User: What surface does this nanobody cover on its target, the large polyvalent protein associated domain-containing protein from Bacillota?

Target: MTSIYYQANRSYPLTQSEQEQVAQILKECEKSYPFPERGEALRQYSYDPADPACIFSGSAKLPYPYDDDDETMEMQTEALFFLIEWLTSVRRVIPDAQWDASLEDVELIWDEENGYRLMTNEEYEDYY

Starting nanobody: EVQLVESGGGLVKPGGSLRLSCAASGFKGYFVYMAWFRQAPGKEREFVSAINLLGFTKYADSVKGRFTISRDNAKNSLYLQMNSLRAEDTAVYYCAALEYDPYGKARSDELVWGQGTLVTVSS

In silico complex, binder last:
């Protein structure tokens, strides 16, 4: 099962304005998500007081195969890029947090101008 | 300029095996979708197998259980392991890829194609 994982760490909690903006983004992400029967839009985990610096975290499961998977490959690709674009929107609400985001255990790359992206093949070879 | 170069084709007896390779060069993004197609003389080019960057695979019914597609994302190389070959598998096999920028905005709506490698399955 392939998922995107993300978290933001910061010394103080989300402000009321940040909470409202993130909630609206997550709501619209879920509403717009193309494969709700097969995968997940961006989700937010409940706050964990044992990890108070983690002010936002969550995961989104990519579309999973049914029986004969004729269309699952295209769904996974479309869902992946949909989700990283929406995750970019969430990060821009909380730009002063320290973010970690990954596709499973492979880092998603943050470009300040353009948002989240996948590693290039050259980056992947150098890192892994 | 993007180039896809196939290799590994040849003459093999029915029941035999071959492994095709496709090497990609000259790209600035990465391939979200890579695939094998084949074209027998006098027939239309047909889909054989595809794989996405996450490793999810798709096969034509005619090759399921006999062919295995794989890719090396670090090298952007594509492979096709062909087992239990039949005369009907005789064709020119083509590598194809759809290049995307890393942000998922398609750079082209059209597949990039290799030149093909001939596989002949004959007694």
């Amino acid at each position: 099962m392939t998922s995107i994982y993300y978290q933001a760490n910061r010394s103080y909690p989300l402000t009321q304005s940040e909470q409202e903006q993130v909630a609206q983004i997550l709501k619209e992400c879920e509403k717009s998500y193309p494969f709700p029967e097969r995968g997940e839009a961006l989700r937010q985990y409940s706050y964990d007081p044992a990890d108070p610096a983690c002010i936002f975290s969550g995961s989104a499961k990519l579309p999973y195969p049914y029986d004969d998977d004729d269309e699952t490959m295209e769904m996974q690709t479309e869902a992946l890029f949909f989700l990283i674009e929406w995750l970019t929107s969430v990060r821009r609400v909380i730009p002063d947090a320290q973010w970690d985001a990954s596709l499973e255990d492979v880092e998603l790359i943050w470009d300040e101008e353009n948002g989240y992206r996948l590693m290039t093949n050259e980056e992947y070879e150098d890192y892994y | 300029e993007v180039q896809l170069v196939e290799s590994g084709g040849g003459l093999v007896k029915p029941g035999g095996s071959l492994r095709l390779s496709c090497a990609a060069s000259g790209f600035k993004g990465y391939f979200v979708y890579m695939a094998w197609f084949r074209q027998a003389p006098g027939k239309e080019r047909e889909f054989v197998s595809a794989i996405n960057l996450l490793g999810f695979t798709k096969y034509a019914d005619s090759v399921k259980g006999r062919f295995t597609i794989s890719r090396d994302n670090a090298k952007n190389s594509l492979y096709l392991q062909m087992n239990s070959l039949r005369a009907e598998d005789t064709a020119v096999y083509y590598c194809a890829a759809l290049e995307y920028d890393p942000y998922g905005k398609a750079r082209s709506d059209e597949l990039v194609w290799g030149q093909g490698t001939l596989v002949t399955v004959s007694s």

Expert: It covers a helical face carrying the target's Met73, Gln76, Thr77 and Phe81, nearby strand and loop residues, and another helix at Asn121 and Tyr124. Numbering is sequential along each chain and follows no antibody scheme. All structures and outcomes here are computed rather than measured, with binding predicted from how a model scores the interface.

User: What does the binder replacement Gly104Arg do in CDR3?

Expert: Gly104 only grazes the target's Phe81. Predicted binding is essentially unchanged, so the start remains the running best. The arginine finds no steady partner. Elsewhere, salt bridges form to the target's Asp70 and Glu85 while hydrogen bonds to its Leu118 and Asp111 disappear, perhaps an even trade.

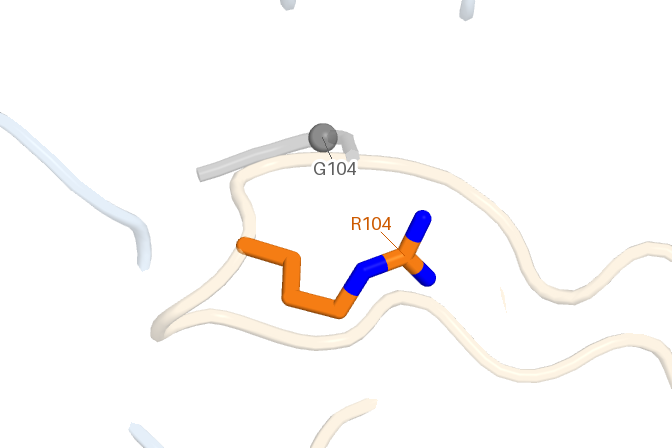
Gly104Arg, with no target residue near enough to draw; close-ups show the old side chain in gray, the new in orange and target residues in blue. Only one of the repeated predictions is pictured each time, with dashes for its possible hydrogen bonds; the text follows the consensus of the predictions, so the two can differ.

User: And Tyr103Leu, next door?

Expert: Tyr103 hydrogen-bonds to the target's Asp111 and lies against it, Asn114, Tyr116 and Arg117. The variant scores level with the running best and is not kept. Leucine retains only the Asn114 and Arg117 contacts, suggesting that the ring and hydroxyl are dispensable.

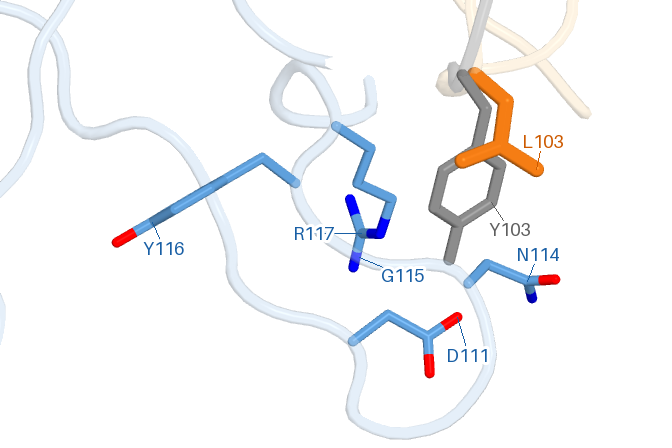
Tyr103Leu beside the target's Asp111, Asn114, Tyr116 and Arg117.

User: What about Phe31Ile in CDR1?

Expert: Phe31 has no stable contact with the target. This step scores above the start and becomes the running best. Isoleucine has no stable contact either, so the contacts don't explain the gain.

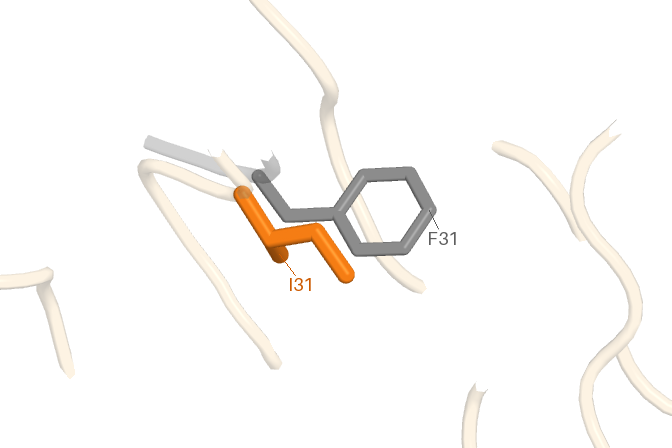
Phe31Ile, with no target residue close enough to show.

User: How does Asn52Asp fare in CDR2?

Expert: Asn52 rests on the target's Met73 and hydrogen-bonds to its backbone and to Gln76. Predicted binding is reduced, and asparagine stays. The variant cannot be placed reliably. Aspartate adds a charge and removes a hydrogen-bond donor, which this site probably needs.

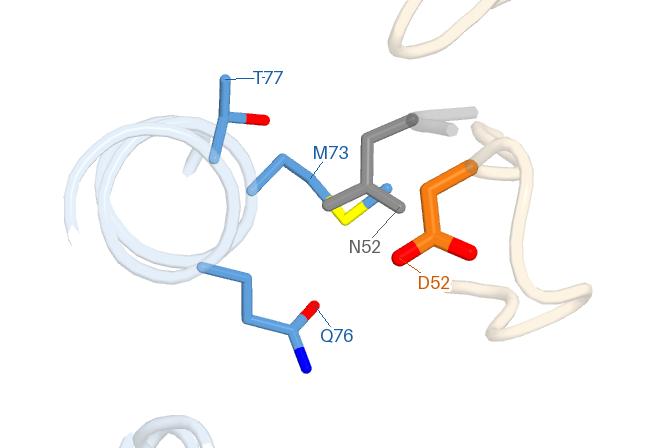
Asn52Asp with the target's Met73, Gln76 and Thr77.

User: What happens with Val32Ala?

Expert: In the running best, this CDR1 valine sits against the target's Thr77 and Phe81. Alanine is inferior by the score. It only brushes Thr77, and although the binder's Tyr30 now reaches Phe81, the smaller side chain likely leaves the helix poorly covered.

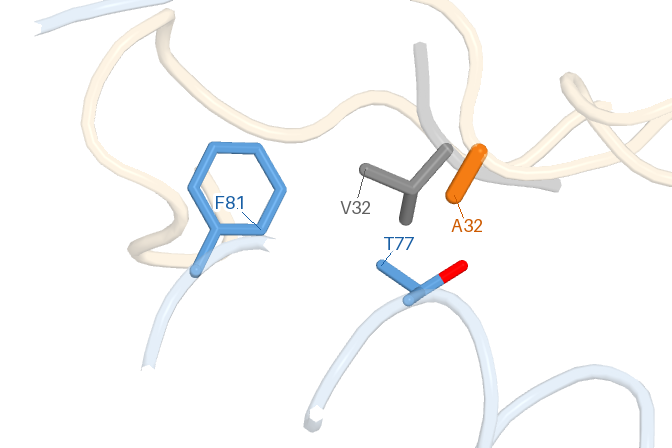
Val32Ala facing the target's Thr77 and Phe81.

User: And Leu53Tyr in CDR2?

Expert: Leu53 lightly touches the target's Thr77 and Leu80. The two designs score about alike, so leucine stays. Tyrosine reaches the target's Tyr124, but other contacts come and go, including loss of the one between binder Val32 and target Phe81. These shifts may cancel.

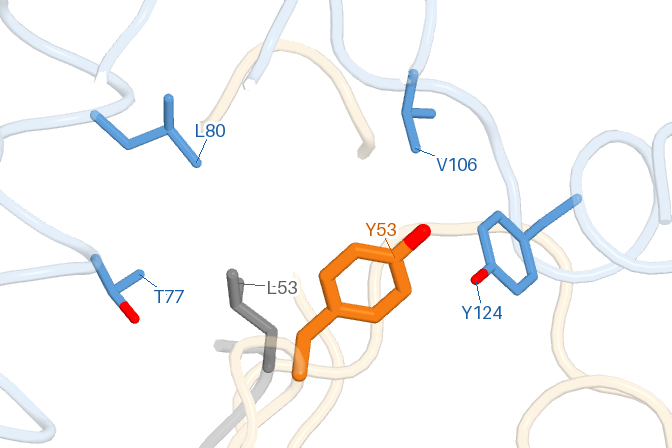
Leu53Tyr among the target's Thr77, Leu80, Val106 and Tyr124.

User: What about Leu53Asn?

Expert: This replaces the same leucine at the edge of the target's Thr77 and Leu80. It scores below the running best. Asparagine makes no lasting contact, and the binder's Asn52 loses its bond to the target's Met73 backbone. Since tyrosine is tolerated, a bulky, largely nonpolar residue may help position this loop.

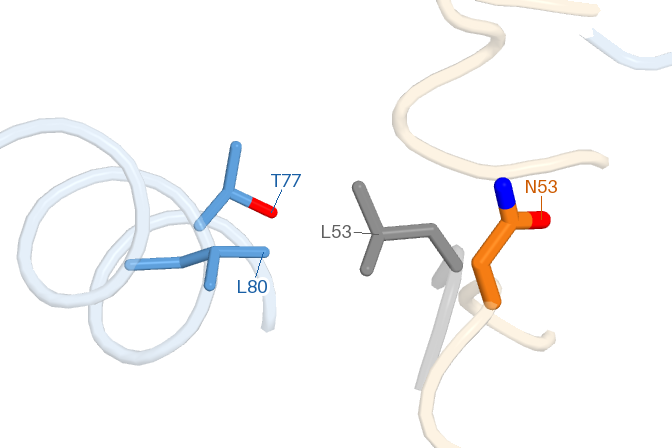
Leu53Asn near the target's Thr77 and Leu80.

User: How does Asn52Leu compare?

Expert: Asn52, again, bonds to the target's Gln76 and Met73 backbone. Predicted binding is sharply reduced, and no trustworthy arrangement emerges. Leucine is similar in size, but its side chain cannot hydrogen-bond. Together with the aspartate result, this points to a need for the neutral amide.

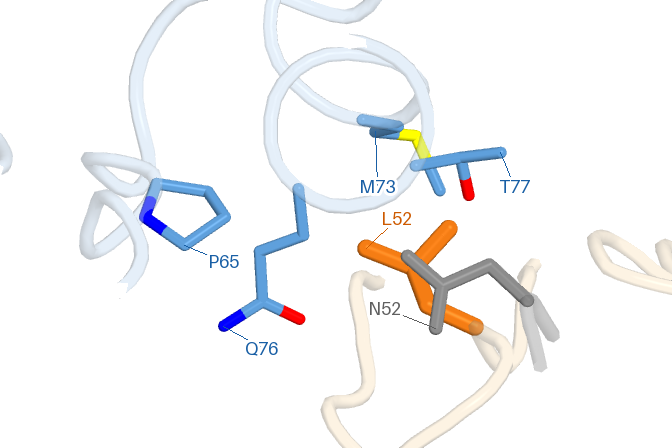
Asn52Leu with the target's Pro65, Met73, Gln76 and Thr77.

User: What does Tyr30Val do in CDR1?

Expert: Tyr30 leans on the target's Leu118. This step scores far above the running best and is carried forward with Ile31. Valine keeps the Leu118 contact, while the binder's Gly29 gains a backbone hydrogen bond with the target's Asn121 and Ile31 settles against that same residue. Binder Lys58 also forms a salt bridge with target Glu74. Some contacts are lost, including the bond from binder Tyr103 to target Asp111, but the compact side chain plausibly lets CDR1 sit closer.

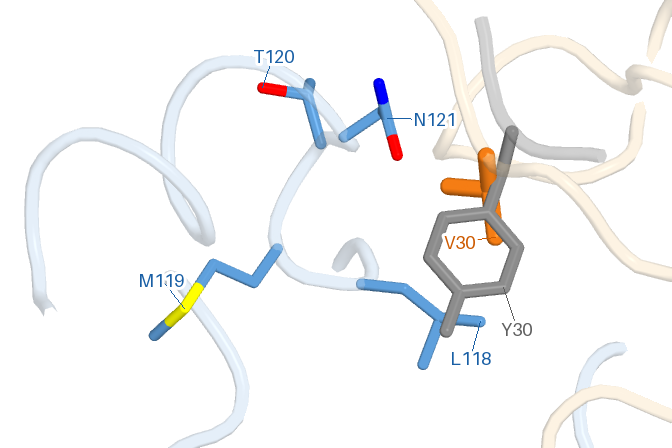
Tyr30Val alongside the target's Leu118, Met119, Thr120 and Asn121.

User: And Val32Asn?

Expert: Val32 still contacts the target's Thr77 and Phe81. The variant scores below the new running best. Asparagine hydrogen-bonds to Thr77 but gives up Phe81, and the salt bridge to the target's Glu74 goes too. As with alanine, the likely cost is lost nonpolar packing.

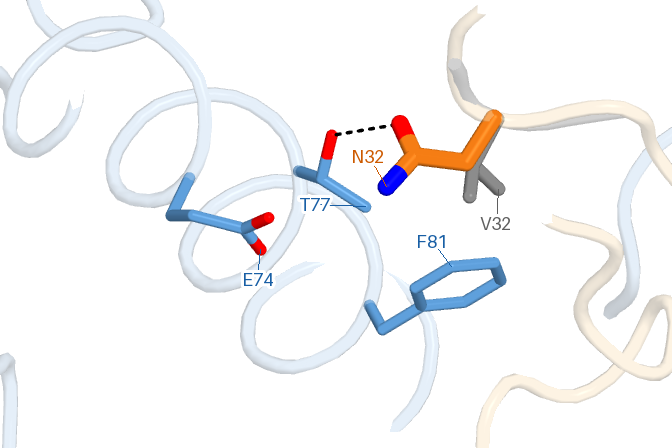
Val32Asn with the target's Glu74, Thr77 and Phe81.

User: What about Lys28Gln, also in CDR1?

Expert: Lys28 skims the target's Thr120. Predicted binding is about the same, and lysine stays. Glutamine's contact is just as faint, so the charge seems to matter little.

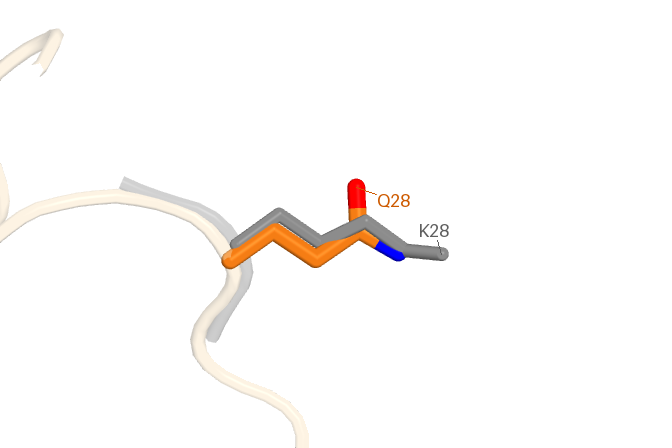
Lys28Gln, with no target residue within drawing range.

User: How does Tyr33Trp fare?

Expert: Tyr33, in CDR1, lies against the target's Met73. By the score, tryptophan is inferior. It still touches Met73, but the binder's Ala50 loses its contact with that methionine and Asn52 loses its hydrogen bond there. The larger ring may crowd its neighbors, which a new salt bridge to the target's Asp70 apparently cannot offset.

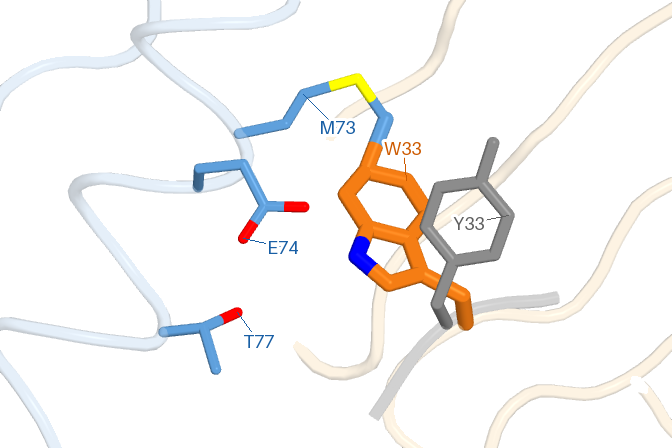
Tyr33Trp beside the target's Met73, Glu74 and Thr77.

User: And Lys28Thr?

Expert: The lysine has only its glancing contact with the target's Thr120. Threonine leaves predicted binding effectively unchanged and is not adopted. It just grazes the target's Thr120 and Glu122, which, like the glutamine result, suggests a peripheral position.

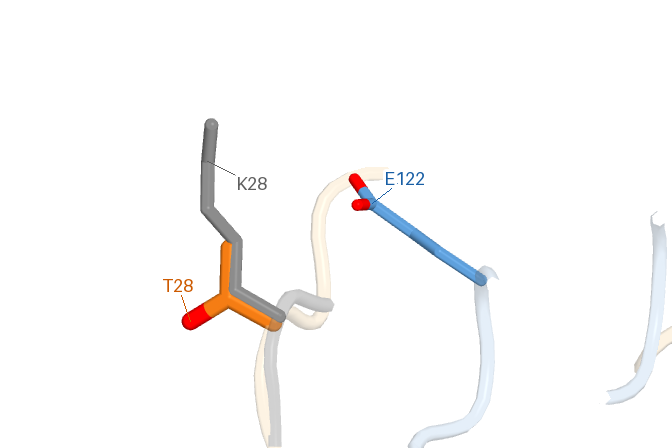
Lys28Thr near the target's Glu122.

User: What happens with Pro102Tyr in CDR3?

Expert: Pro102 contacts the target's Arg117 and Thr120 and shares a backbone hydrogen bond with its Leu118. The variant scores on a par with the running best, so proline stays. Tyrosine preserves all this and adds packing against the target's Leu118 and Met119, but CDR1 loses contacts with target Asn121, possibly offsetting the gains.

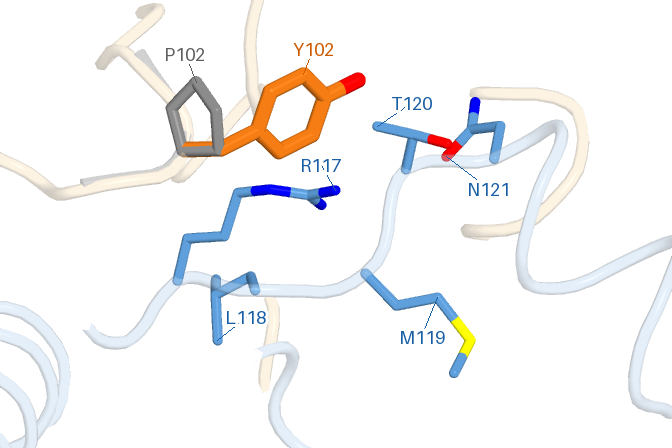
Pro102Tyr along the target's Arg117 through Asn121.

User: What does Leu54Asp do in CDR2?

Expert: Leu54 nestles among the target's Thr2, Leu62, Gln76 and Leu103. Aspartate scores far below the running best. Of those partners it keeps only Thr2, and binder Asn52 loses its bond to target Met73. Putting a charge into this partly greasy patch is probably costly.

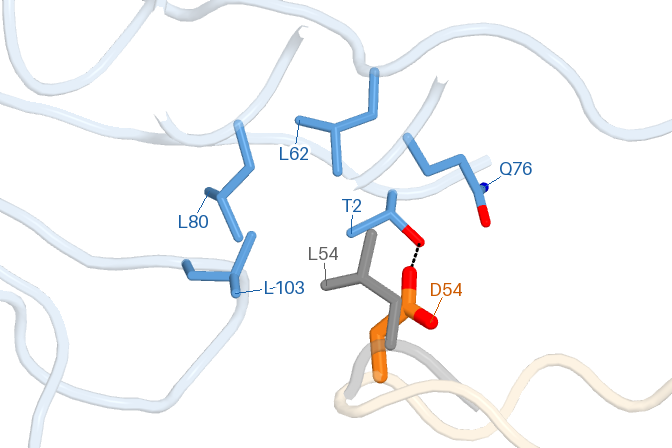
Leu54Asp among the target's Thr2, Leu62, Gln76, Leu80 and Leu103.

User: And Phe56Ser, in the same loop?

Expert: Phe56 covers the target's Pro65, Thr72 and Met73. Serine is superior by the score and joins the running best. It keeps the Met73 contact and hydrogen-bonds to the target's Gln76, while binder Lys64 gains a salt bridge with target Asp70. These polar links may outweigh the packing lost here and at the target's Leu62 and Thr77.

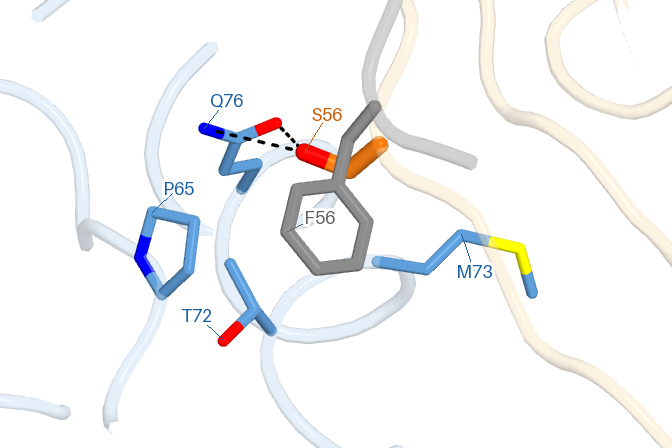
Phe56Ser with the target's Pro65, Thr72, Met73 and Gln76.

User: What about its neighbor, Thr57Val?

Expert: Thr57 has no regular partner on the target. Predicted binding is practically unchanged, so threonine stays. Valine finds no partner either, and although binder Leu54 picks up target Thr2, position 57 appears to contribute little.

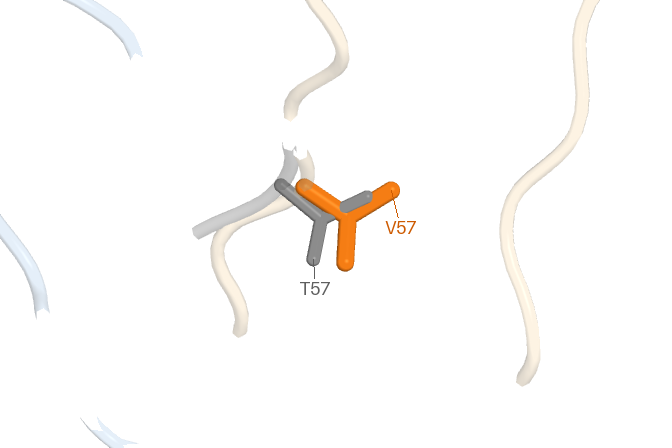
Thr57Val, with no target residue near enough to appear.

User: Which design ranks highest overall?

Expert: The one carrying Tyr30Val, Phe31Ile and Phe56Ser. It scores far above the start, and its interface is predicted with confidence.

Its sequence: EVQLVESGGGLVKPGGSLRLSCAASGFKGVIVYMAWFRQAPGKEREFVSAINLLGSTKYADSVKGRFTISRDNAKNSLYLQMNSLRAEDTAVYYCAALEYDPYGKARSDELVWGQGTLVTVSS

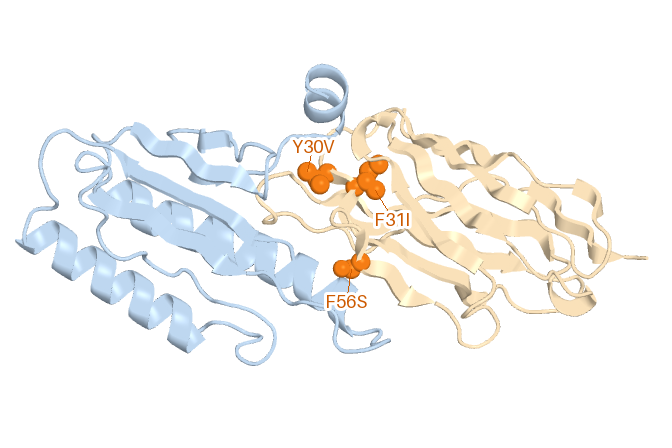
The whole complex, with the target pale blue, the binder pale orange and the side chains that differ from the start as orange spheres.

User: So what does this target want from a binder?

Expert: The predictions favor a close fit to the target helix bearing Met73, Gln76, Thr77 and Phe81. On the binder, that means a neutral amide at 52, a small hydrogen-bonding residue at 56, nonpolar side chains at 32 and 54, a bulky, mostly nonpolar one at 53, and tyrosine over tryptophan at 33. Near the target's Leu118 and Asn121, they favor compact, branched residues over aromatic rings at binder positions 30 and 31. Binder position 102 keeps its backbone bond to the target with proline or tyrosine, and positions 28, 57, 103 and 104 tolerate the replacements tried.

The predictions argue against aspartate at binder positions 52 or 54, leucine at 52, asparagine at 32 or 53, and shrinking 32 to alanine. Several lower-scoring variants also lose the hydrogen bond from binder Asn52 to the target's Met73 backbone, so it looks worth preserving whenever a neighbor changes.